Client: The target is a MarR family transcriptional regulator from Calditrichota, possibly just one domain of it.

Target sequence: MAEKDLKDLADLKAIFRLSSTKSPSEVTLRSAEWAIITQIDGHKSIGDVAEILALSTDEAINLFNGLFQKGLIEILSVAKEEKKQVPLSFFEKLSEELTKIIGPVAPYLIEDTLWDMEIKKEECDVRKIPEMIEAISEEIPDELKRVQFQKVMLEEMKNLESA

Starting nanobody, numbered sequentially along the chain: QVQLVESGGGLVQTGDSLRLSCAASGRTSSNTMMGWFRQAPGKERELVAAILLIGGGTYYADFAKGRFTISRDNAKNMLYLRMSSLKPEDTAVYYCAADDYSLGTSPDYDFDYWGQGTQVTVSS

Structure prediction before any mutation:
């Protein structure tokens, strides 16, 4: 049985229905999980439910993922597919920003990191980018510049989701 | 600190109706969910019905659908369970429960307050 982690598919626009084959009453659930259950109507998204219950997006995703893994809810629609491929412009920006910090060795560090992670630029799954940025960041000795690099690249990662 | 006191249980016959009440007192402003649970001898406690206090979303266990109705009177801080078409298998101790969101900001919060329970016995 293949189970998908909602974090890999997470979109606050995902909409669920209650399972037709497994009832929530067949398992022991916490009150937070029952709160989610009372809001599942085939129309509200994860984001809608999070707003109603005053949950952060991470809290809501975690609760939905738990219910999904227990087989109690099923995806009815997916508002947005996760991007499978990172544009080459992202890697150009990465090289530019890293070069400002560590100089001309930057392309080699990027290349080594891609090789270690078995990533090809032309086929890079967007889900690999956080790990890649973290690995590169560890090679920046100046803590202030490391944080600045991470901040810039975090913004570029957010642009991948919205652009 | 929320105190829950159930009432309205008793001995009834198959087919009868009964209304359970739960009086909530204390710091009820932090409750977001309330529910009715039941436990028969030798069995695990199970959800009967749950209600979201803001917005009023509800869930009913399969055995309760069409027979039981959960409701809330916010002005009186009362939770009700109206049970109709009662069957011997509904015989159990019924508990009122409430959460306390203020005890944690985590999605792990749970039903922290429970009443002492009220016995419902349905004879054939």
């Amino acid at each position: 049985m293949a189970e998908k982690d909602l974090k890999d598919l997470a979109d606050l626009k995902a909409i669920f229905r209650l399972s037709s084959t497994k009832s929530p009453s067949e398992v022991t659930l916490r009150s937070a999980e029952w709160a989610i259950i009372t809001q599942i109507d085939g129309h509200k998204s994860i984001g809608d439910v999070a707003e109603i219950l005053a949950l952060s997006t991470d809290e809501a995703i975690n609760l939905f993922n738990g219910l999904f893994q227990k087989g109690l809810i099923e995806i009815l629609s997916v508002a947005k597919e996760e991007k499978k491929q990172v544009p080459l412009s992202f890697f150009e920006k990465l090289s530019e920003e890293l070069t400002k910090i560590i100089g001309p060795v930057a392309p080699y560090l990027i290349e080594d990191t891609l090789w270690d992670m078995e990533i090809k630029k032309e086929e890079c799954d967007v889900r690999k980018i956080p790990e890649m940025i973290e690995a590169i960041s560890e090679e920046i000795p100046d803590e202030l510049k490391r944080v600045q690099f991470q901040k810039v690249m975090l913004e570029e990662m957010k642009n991948l989701e919205s652009a | 600190q929320v105190q829950l006191v159930e009432s309205g249980g008793g001995l009834v016959q198959t087919g009868d109706s009964l209304r359970l009440s739960c009086a909530a007192s204390g710091r009820t402003s932090s409750n977001t969910m309330m529910g009715w649970f039941r436990q028969a001898p030798g069995k695990e406690r199970e959800l009967v019905a749950a209600i979201l206090l803001i917005g009023g979303g509800t869930y009913y266990a399969d055995f309760a659908k069409g027979r039981f109705t959960i409701s809330r009177d916010n002005a009186k801080n009362m939770l009700y369970l109206r049970m109709s078409s009662l069957k011997p298998e509904d015989t159990a101790v019924y508990y009122c429960a409430a959460d306390d969101y203020s005890l944690g900001t985590s999605p792990d919060y749970d039903f922290d307050y429970w009443g002492q329970g009220t016995q419902v016995t349905v004879s054939s």

Consultant: Every structure and outcome here is a computed prediction, and none is a laboratory measurement.

Client: Does L52W/T58K/D99E in the nanobody compromise recognition of the target?

Consultant: Yes, predicted recognition is severely compromised. Originally, Leu52 in CDR2 rests against the target's Gln39 and Leu53, Thr58 grazes its Thr38, and Asp99 in CDR3 meets its Ser31. The mutant has no reliable placement. All three side chains grow, so crowding is plausible, but no single substitution can be blamed.

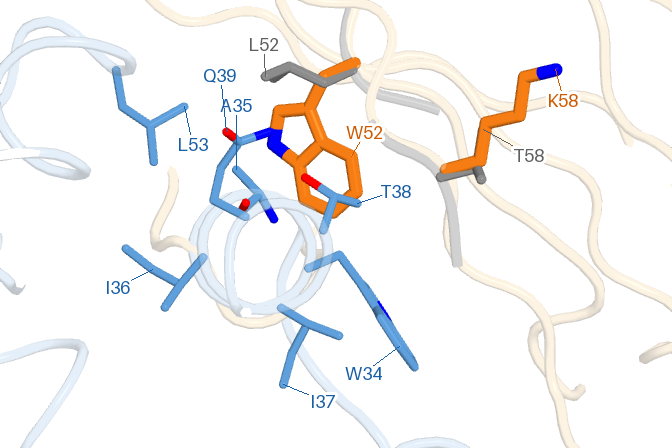
L52W and T58K overlaid on the earlier pose near target Thr38, Gln39 and Leu53, with old side chains gray, new ones orange and target residues blue, as in all close-ups. Throughout, dashed lines are the polar contacts of just the one model drawn; the text counts only contacts that most of the models share.

Client: Weaker or stronger: the binder with G57L?

Consultant: Much weaker than the start, by prediction. Gly57 in CDR2 only brushes the target's Thr38 and Gln39, and with leucine no dependable pose emerges. The loop may need glycine's small size or flexibility in this setting.

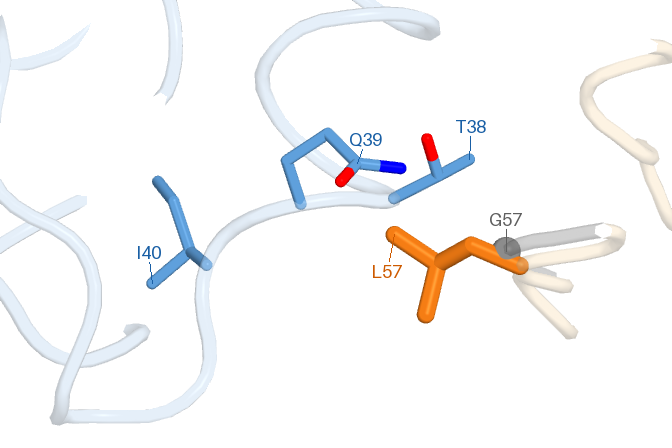
G57L overlaid on the earlier pose beside target Thr38, Gln39 and Ile40.

Client: Summarise the binding consequence of T58A/Y101I/F111K.

Consultant: Greatly reduced predicted binding, with no settled pose. The binder's Thr58 and Tyr101 make only glancing contacts, with target Thr38 and Ala54 respectively, whereas Phe111 in CDR3 lies against target Ser31 and Trp34. Trading that ring for a charge is the likeliest culprit, though this mutant doesn't isolate it.

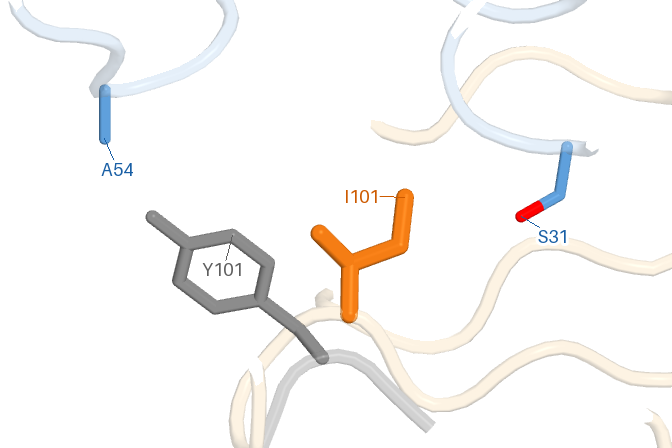
Y101I overlaid on the earlier pose near target Ser31 and Ala54.

Client: Does D108W compromise recognition?

Consultant: Yes, the model has recognition compromised. Asp108 in CDR3 forms a salt bridge with the target's Arg30. Tryptophan cannot supply that negative charge, which may explain why the pose becomes uncertain. The starting design remains the running best.

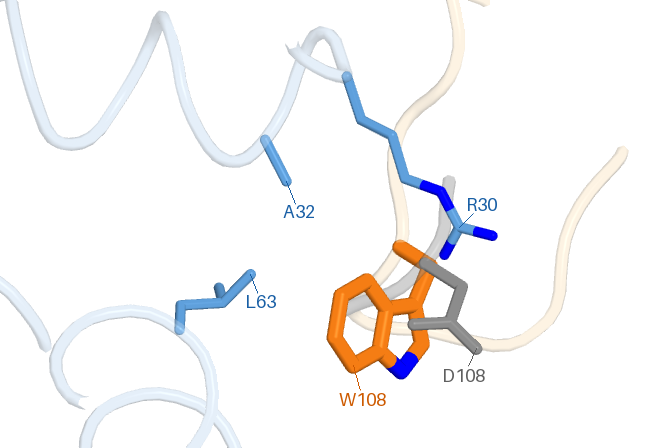
D108W with target Arg30, Ala32 and Leu63.

Client: Weaker or stronger with Y101L/P107M?

Consultant: Stronger, as predicted, and this becomes the running best. In CDR3, Tyr101 only skims target Ala54, but Leu101 settles against target Ser31 and Ala32. Pro107's faint contacts with target Arg30, Ala32 and Leu63 give way to a methionine with no steady partner. Meanwhile Asn31 in CDR1 gains a hydrogen bond to the backbone of target Leu53. Either a snugger side chain or a loop freed from proline could be responsible.

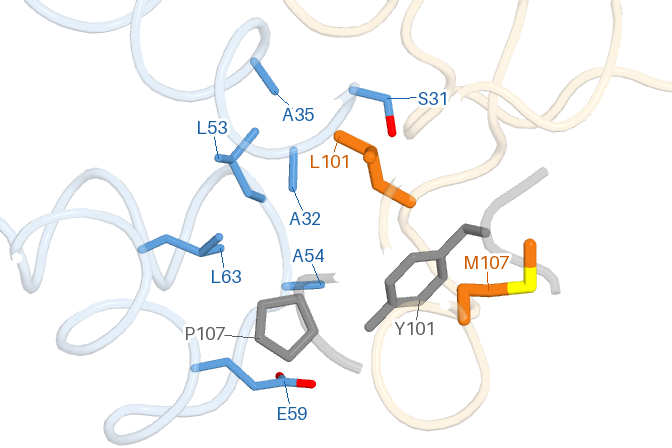
Y101L and P107M with target Ser31, Ala32, Ala54 and Leu63.

Client: What is the binding consequence of G57L on this new background?

Consultant: Reduced binding is expected. Leu57 merely brushes the target's Thr38 and Gln39, as glycine does, along with Lys44, while the binder's Leu52 loses its packing on Gln39. The added bulk seems to disturb a neighbour without earning a firm contact.

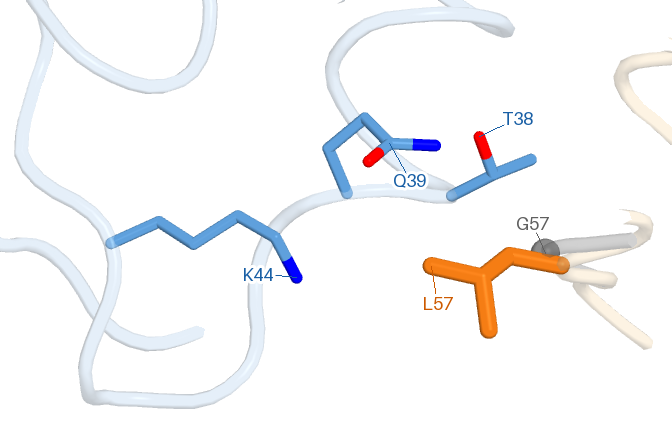
G57L with target Thr38, Gln39 and Lys44.

Client: Does D99Q/Y109L/D110S compromise recognition?

Consultant: Yes, severely, in the prediction. In CDR3, Gln99 still touches target Ser31 but lacks Asp99's hydrogen bond to it. Tyr109 packs against target Arg30, Ala32 and Leu63 and hydrogen-bonds to Ser31 and Glu59, whereas Leu109 only skims Arg30 and Ser31. Position 110 touches lightly before and after, and the binder's Leu101 leaves target Ala32. The polar network around Ser31 appears to unravel, though the blame cannot be divided.

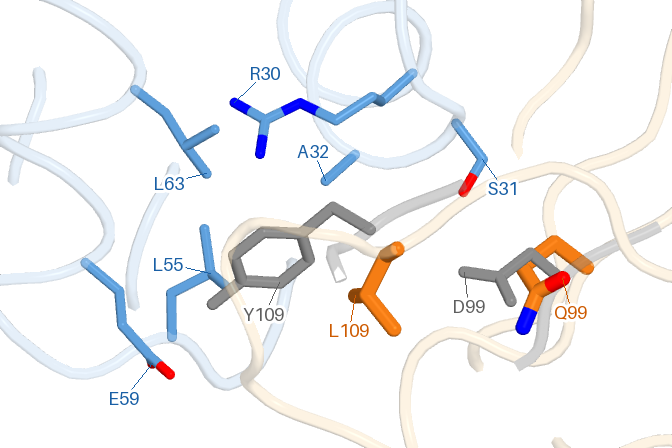
Y109L and D99Q with target Arg30, Ser31, Ala32 and Glu59.

Client: Weaker or stronger with Y59M?

Consultant: Predicted to be far weaker. Tyr59 in CDR2 nestles among the target's Leu18, Pro24, Trp34 and Ile37 and hydrogen-bonds to its Ser23. With methionine, no trustworthy pose remains. This hydrophobic patch probably needs a broad ring with a polar tip, and methionine offers neither.

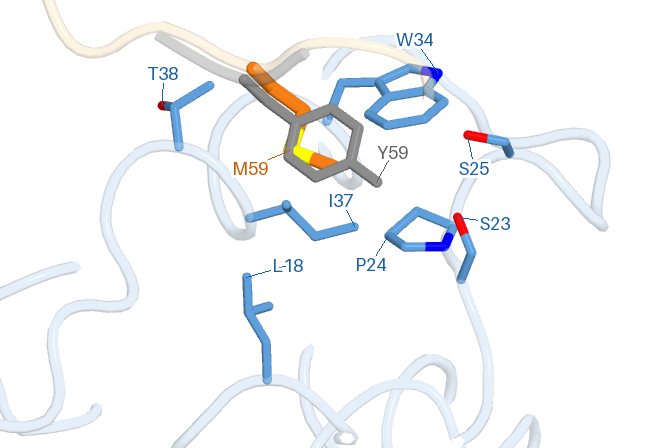
Y59M with target Leu18, Ser23, Pro24, Trp34 and Ile37.

Client: Summarise the binding consequence of Y109R.

Consultant: Enhanced predicted binding, so it joins the running best. Arginine gives up tyrosine's packing and hydrogen bonds and only grazes the target's Arg30 and Ser31. However, Thr105 in CDR3 now packs against target Ala32 and Leu55 and hydrogen-bonds to Glu59. The gain may come from the loop rearranging, with threonine taking over some of tyrosine's partners.

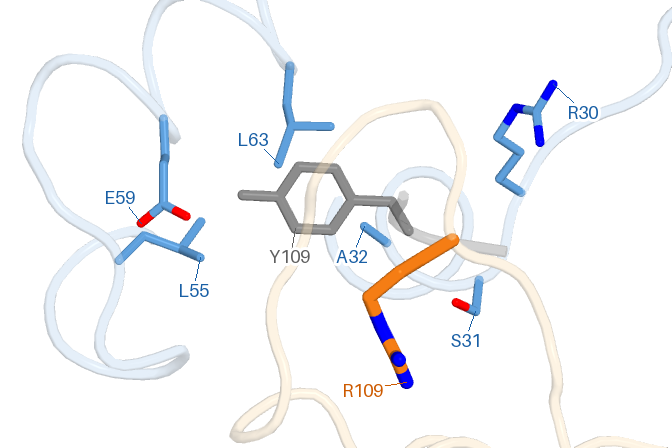
Y109R with target Arg30, Ser31, Ala32, Leu55 and Glu59.

Client: Does L52V/G57M compromise recognition?

Consultant: Yes, predicted recognition suffers badly. Val52 keeps target Leu53 and exchanges Gln39 for Ala35 and Thr38, while Met57 presses on Thr38 and Gln39, which glycine only brushes. The binder's Tyr59 and Thr105 gain target Thr38 and Leu63 respectively, but its Asp110 loses Arg30. That loss may matter, yet the contacts don't readily explain so large a drop.

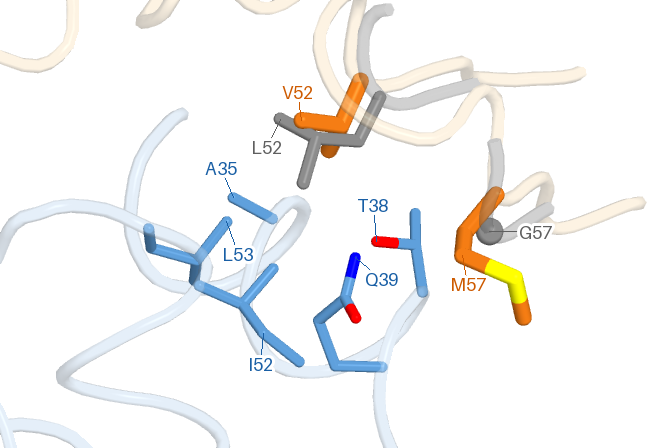
L52V and G57M with target Ala35, Thr38, Gln39 and Leu53.

Client: Weaker or stronger with D110E?

Consultant: Weaker, according to the model. In the running best, Asp110 lies against target Arg30 and hydrogen-bonds to the backbone of Ser31. Glu110 reaches target Thr28 instead and bonds to Ser31 through its own backbone. The binder's Thr105 also loses target Leu55 and Glu59. The charge is unchanged, so the extra length probably shifts the loop.

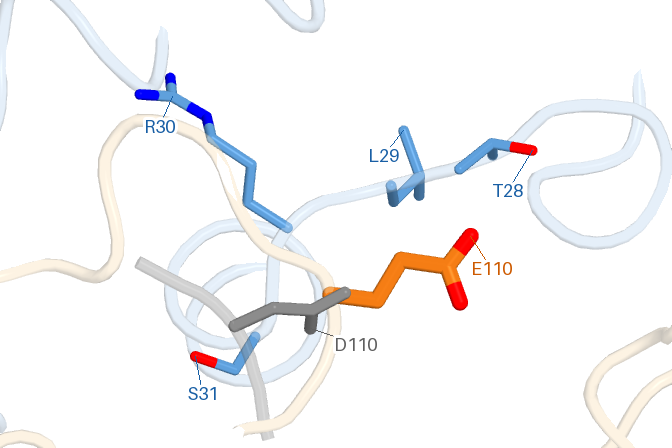
D110E with target Thr28, Arg30 and Ser31.

Client: And the binding consequence of D110W?

Consultant: Sharply reduced predicted binding, without a credible pose. A bulky neutral ring replaces the carboxylate that sits by target Arg30 and Ser31. Together with the glutamate result, this suggests the site suits a short acidic side chain.

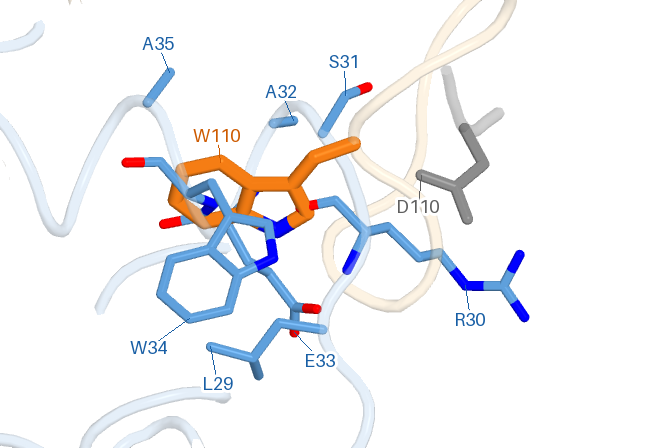
D110W overlaid on the earlier pose near target Arg30, Ser31 and Trp34.

Client: Does the reversion L101Y compromise recognition?

Consultant: No, predicted recognition is essentially unaffected, and the running best keeps leucine. Tyr101 has no steady partner, whereas Leu101 touches target Ser31 and Ala32. The binder's Asn31, Leu52 and Thr105 lose contacts with target Leu53, Gln39 and Ala32 respectively, but its Met33, Gly56 and Met107 gain them with Ser31, Gln39 and Glu59. These shifts apparently balance, so leucine isn't essential on this background.

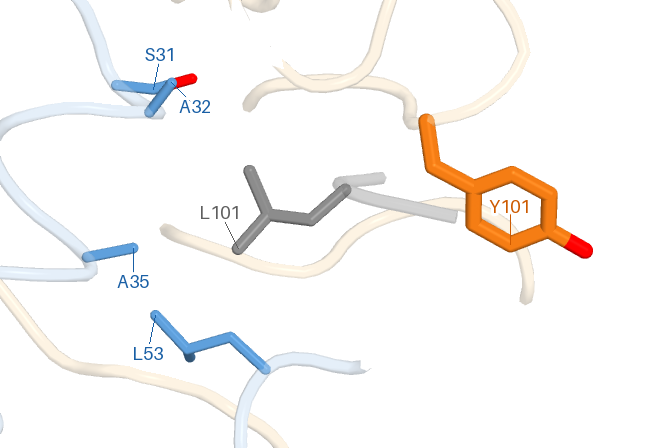
L101Y with target Ser31, Ala32, Ala35 and Leu53.

Client: Weaker or stronger with F111H?

Consultant: Far weaker in the prediction, with no convincing placement. Phe111 packs against the target's Ser31 and Trp34. Histidine keeps a ring, but a smaller, more polar one. As with the earlier lysine-containing mutant, the inference is that Trp34 needs a hydrophobic partner here.

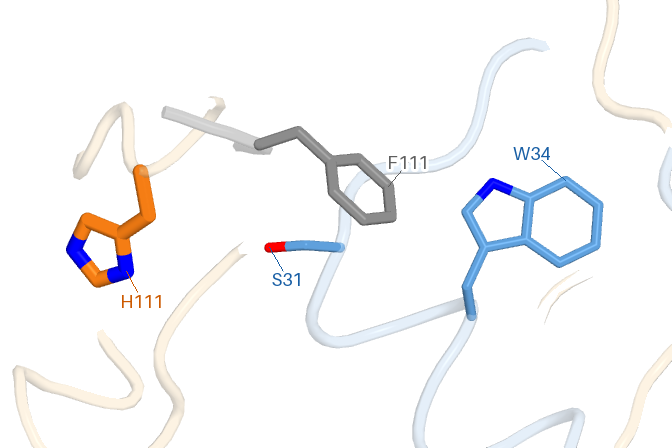
F111H overlaid on the earlier pose beside target Ser31 and Trp34.

Client: Summarise the binding consequence of L52M/G55D/G57L.

Consultant: Enhanced binding is predicted, and all three substitutions enter the running best. In CDR2, Met52 keeps target Leu53 but releases Gln39. Asp55 hydrogen-bonds to that Gln39, where Gly55 has no steady contact, and Leu57 now rests properly on target Thr38. The binder's Thr105 loses target Leu55. Since G57L alone scores worse on both earlier backgrounds, its value seems to depend on context, perhaps on aspartate taking over Gln39, but no substitution is isolated.

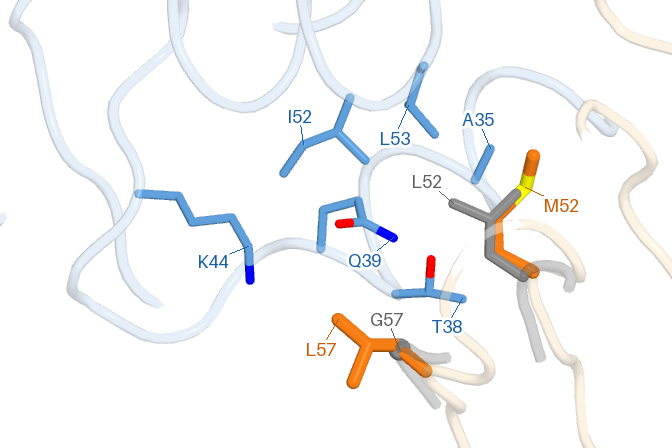
L52M and G57L with target Thr38, Gln39 and Leu53.

Client: Does L101F/D108N/R109Y compromise recognition?

Consultant: Yes, predicted recognition is compromised. Phe101 extends leucine's contact with target Ala32 to Ala35, Leu53 and Leu55. Tyr109, replacing an arginine that only skims target Arg30, packs on Arg30 and Ala32 and hydrogen-bonds to Ser31, Ala32 and Glu59. The binder's Ile54 also gains target Ile52, while Asn108 loses aspartate's faint touch on Arg30. These mostly richer contacts don't explain the decline, although it agrees with the earlier preference for Arg109 over tyrosine.

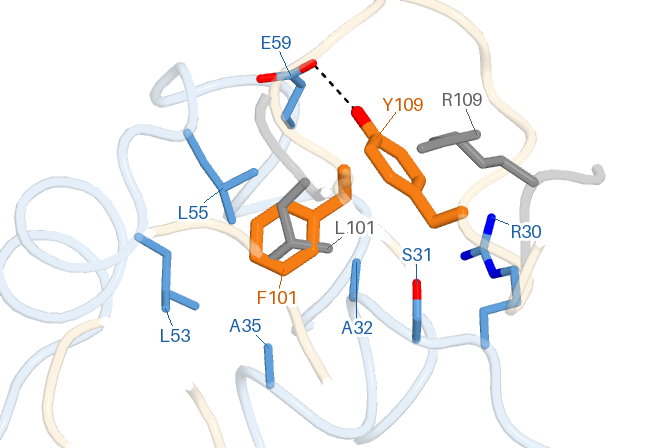
L101F and R109Y with target Arg30, Ser31, Ala32, Leu53 and Glu59.

Client: Which design is best overall?

Consultant: The one carrying L52M/G55D/G57L/Y101L/P107M/Y109R. It is predicted to bind far better than the start, with a confidently modelled interface.

Final sequence: QVQLVESGGGLVQTGDSLRLSCAASGRTSSNTMMGWFRQAPGKERELVAAIMLIDGLTYYADFAKGRFTISRDNAKNMLYLRMSSLKPEDTAVYYCAADDLSLGTSMDRDFDYWGQGTQVTVSS

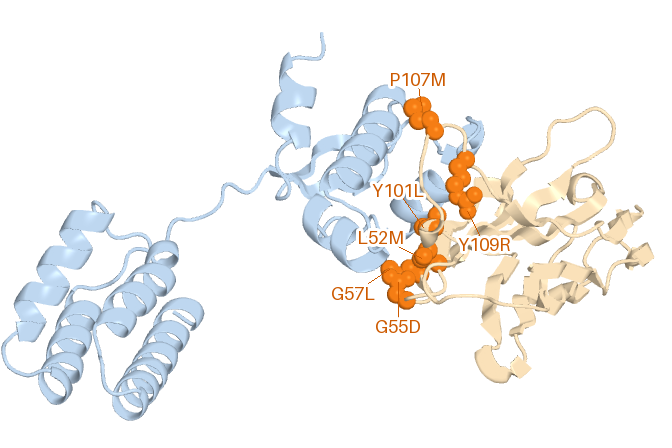
The whole final complex, with the target pale blue, the binder pale orange and side chains that differ from the start as orange spheres.

Client: What does this target want from a binder?

Consultant: The predictions favor hydrophobic cover around the target's Trp34, supplied by the binder's Met33, framework Leu47 and especially the rings of Tyr59 and Phe111. Tyr59 also fills the patch by target Leu18, Pro24 and Ile37 and bonds to Ser23.

Around target Arg30 and Ser31, they favor short acidic side chains, with Asp110 and Asp99 providing hydrogen bonds. The binder's Thr105 links target Ala32 and Glu59, and does so once arginine replaces Tyr109. Position 101 accepts leucine or tyrosine. In CDR2, Met52, Asp55 and Leu57 are favored as a set, matching target Leu53, Gln39 and Thr38, while the binder's Asn31 holds the Leu53 backbone.

They argue against removing the ring at 59, making 111 polar, lengthening 110, putting tryptophan at 108, or introducing Leu57 on its own. Extra contacts alone are a poor guide, since mutants that add them can still be predicted to bind less well.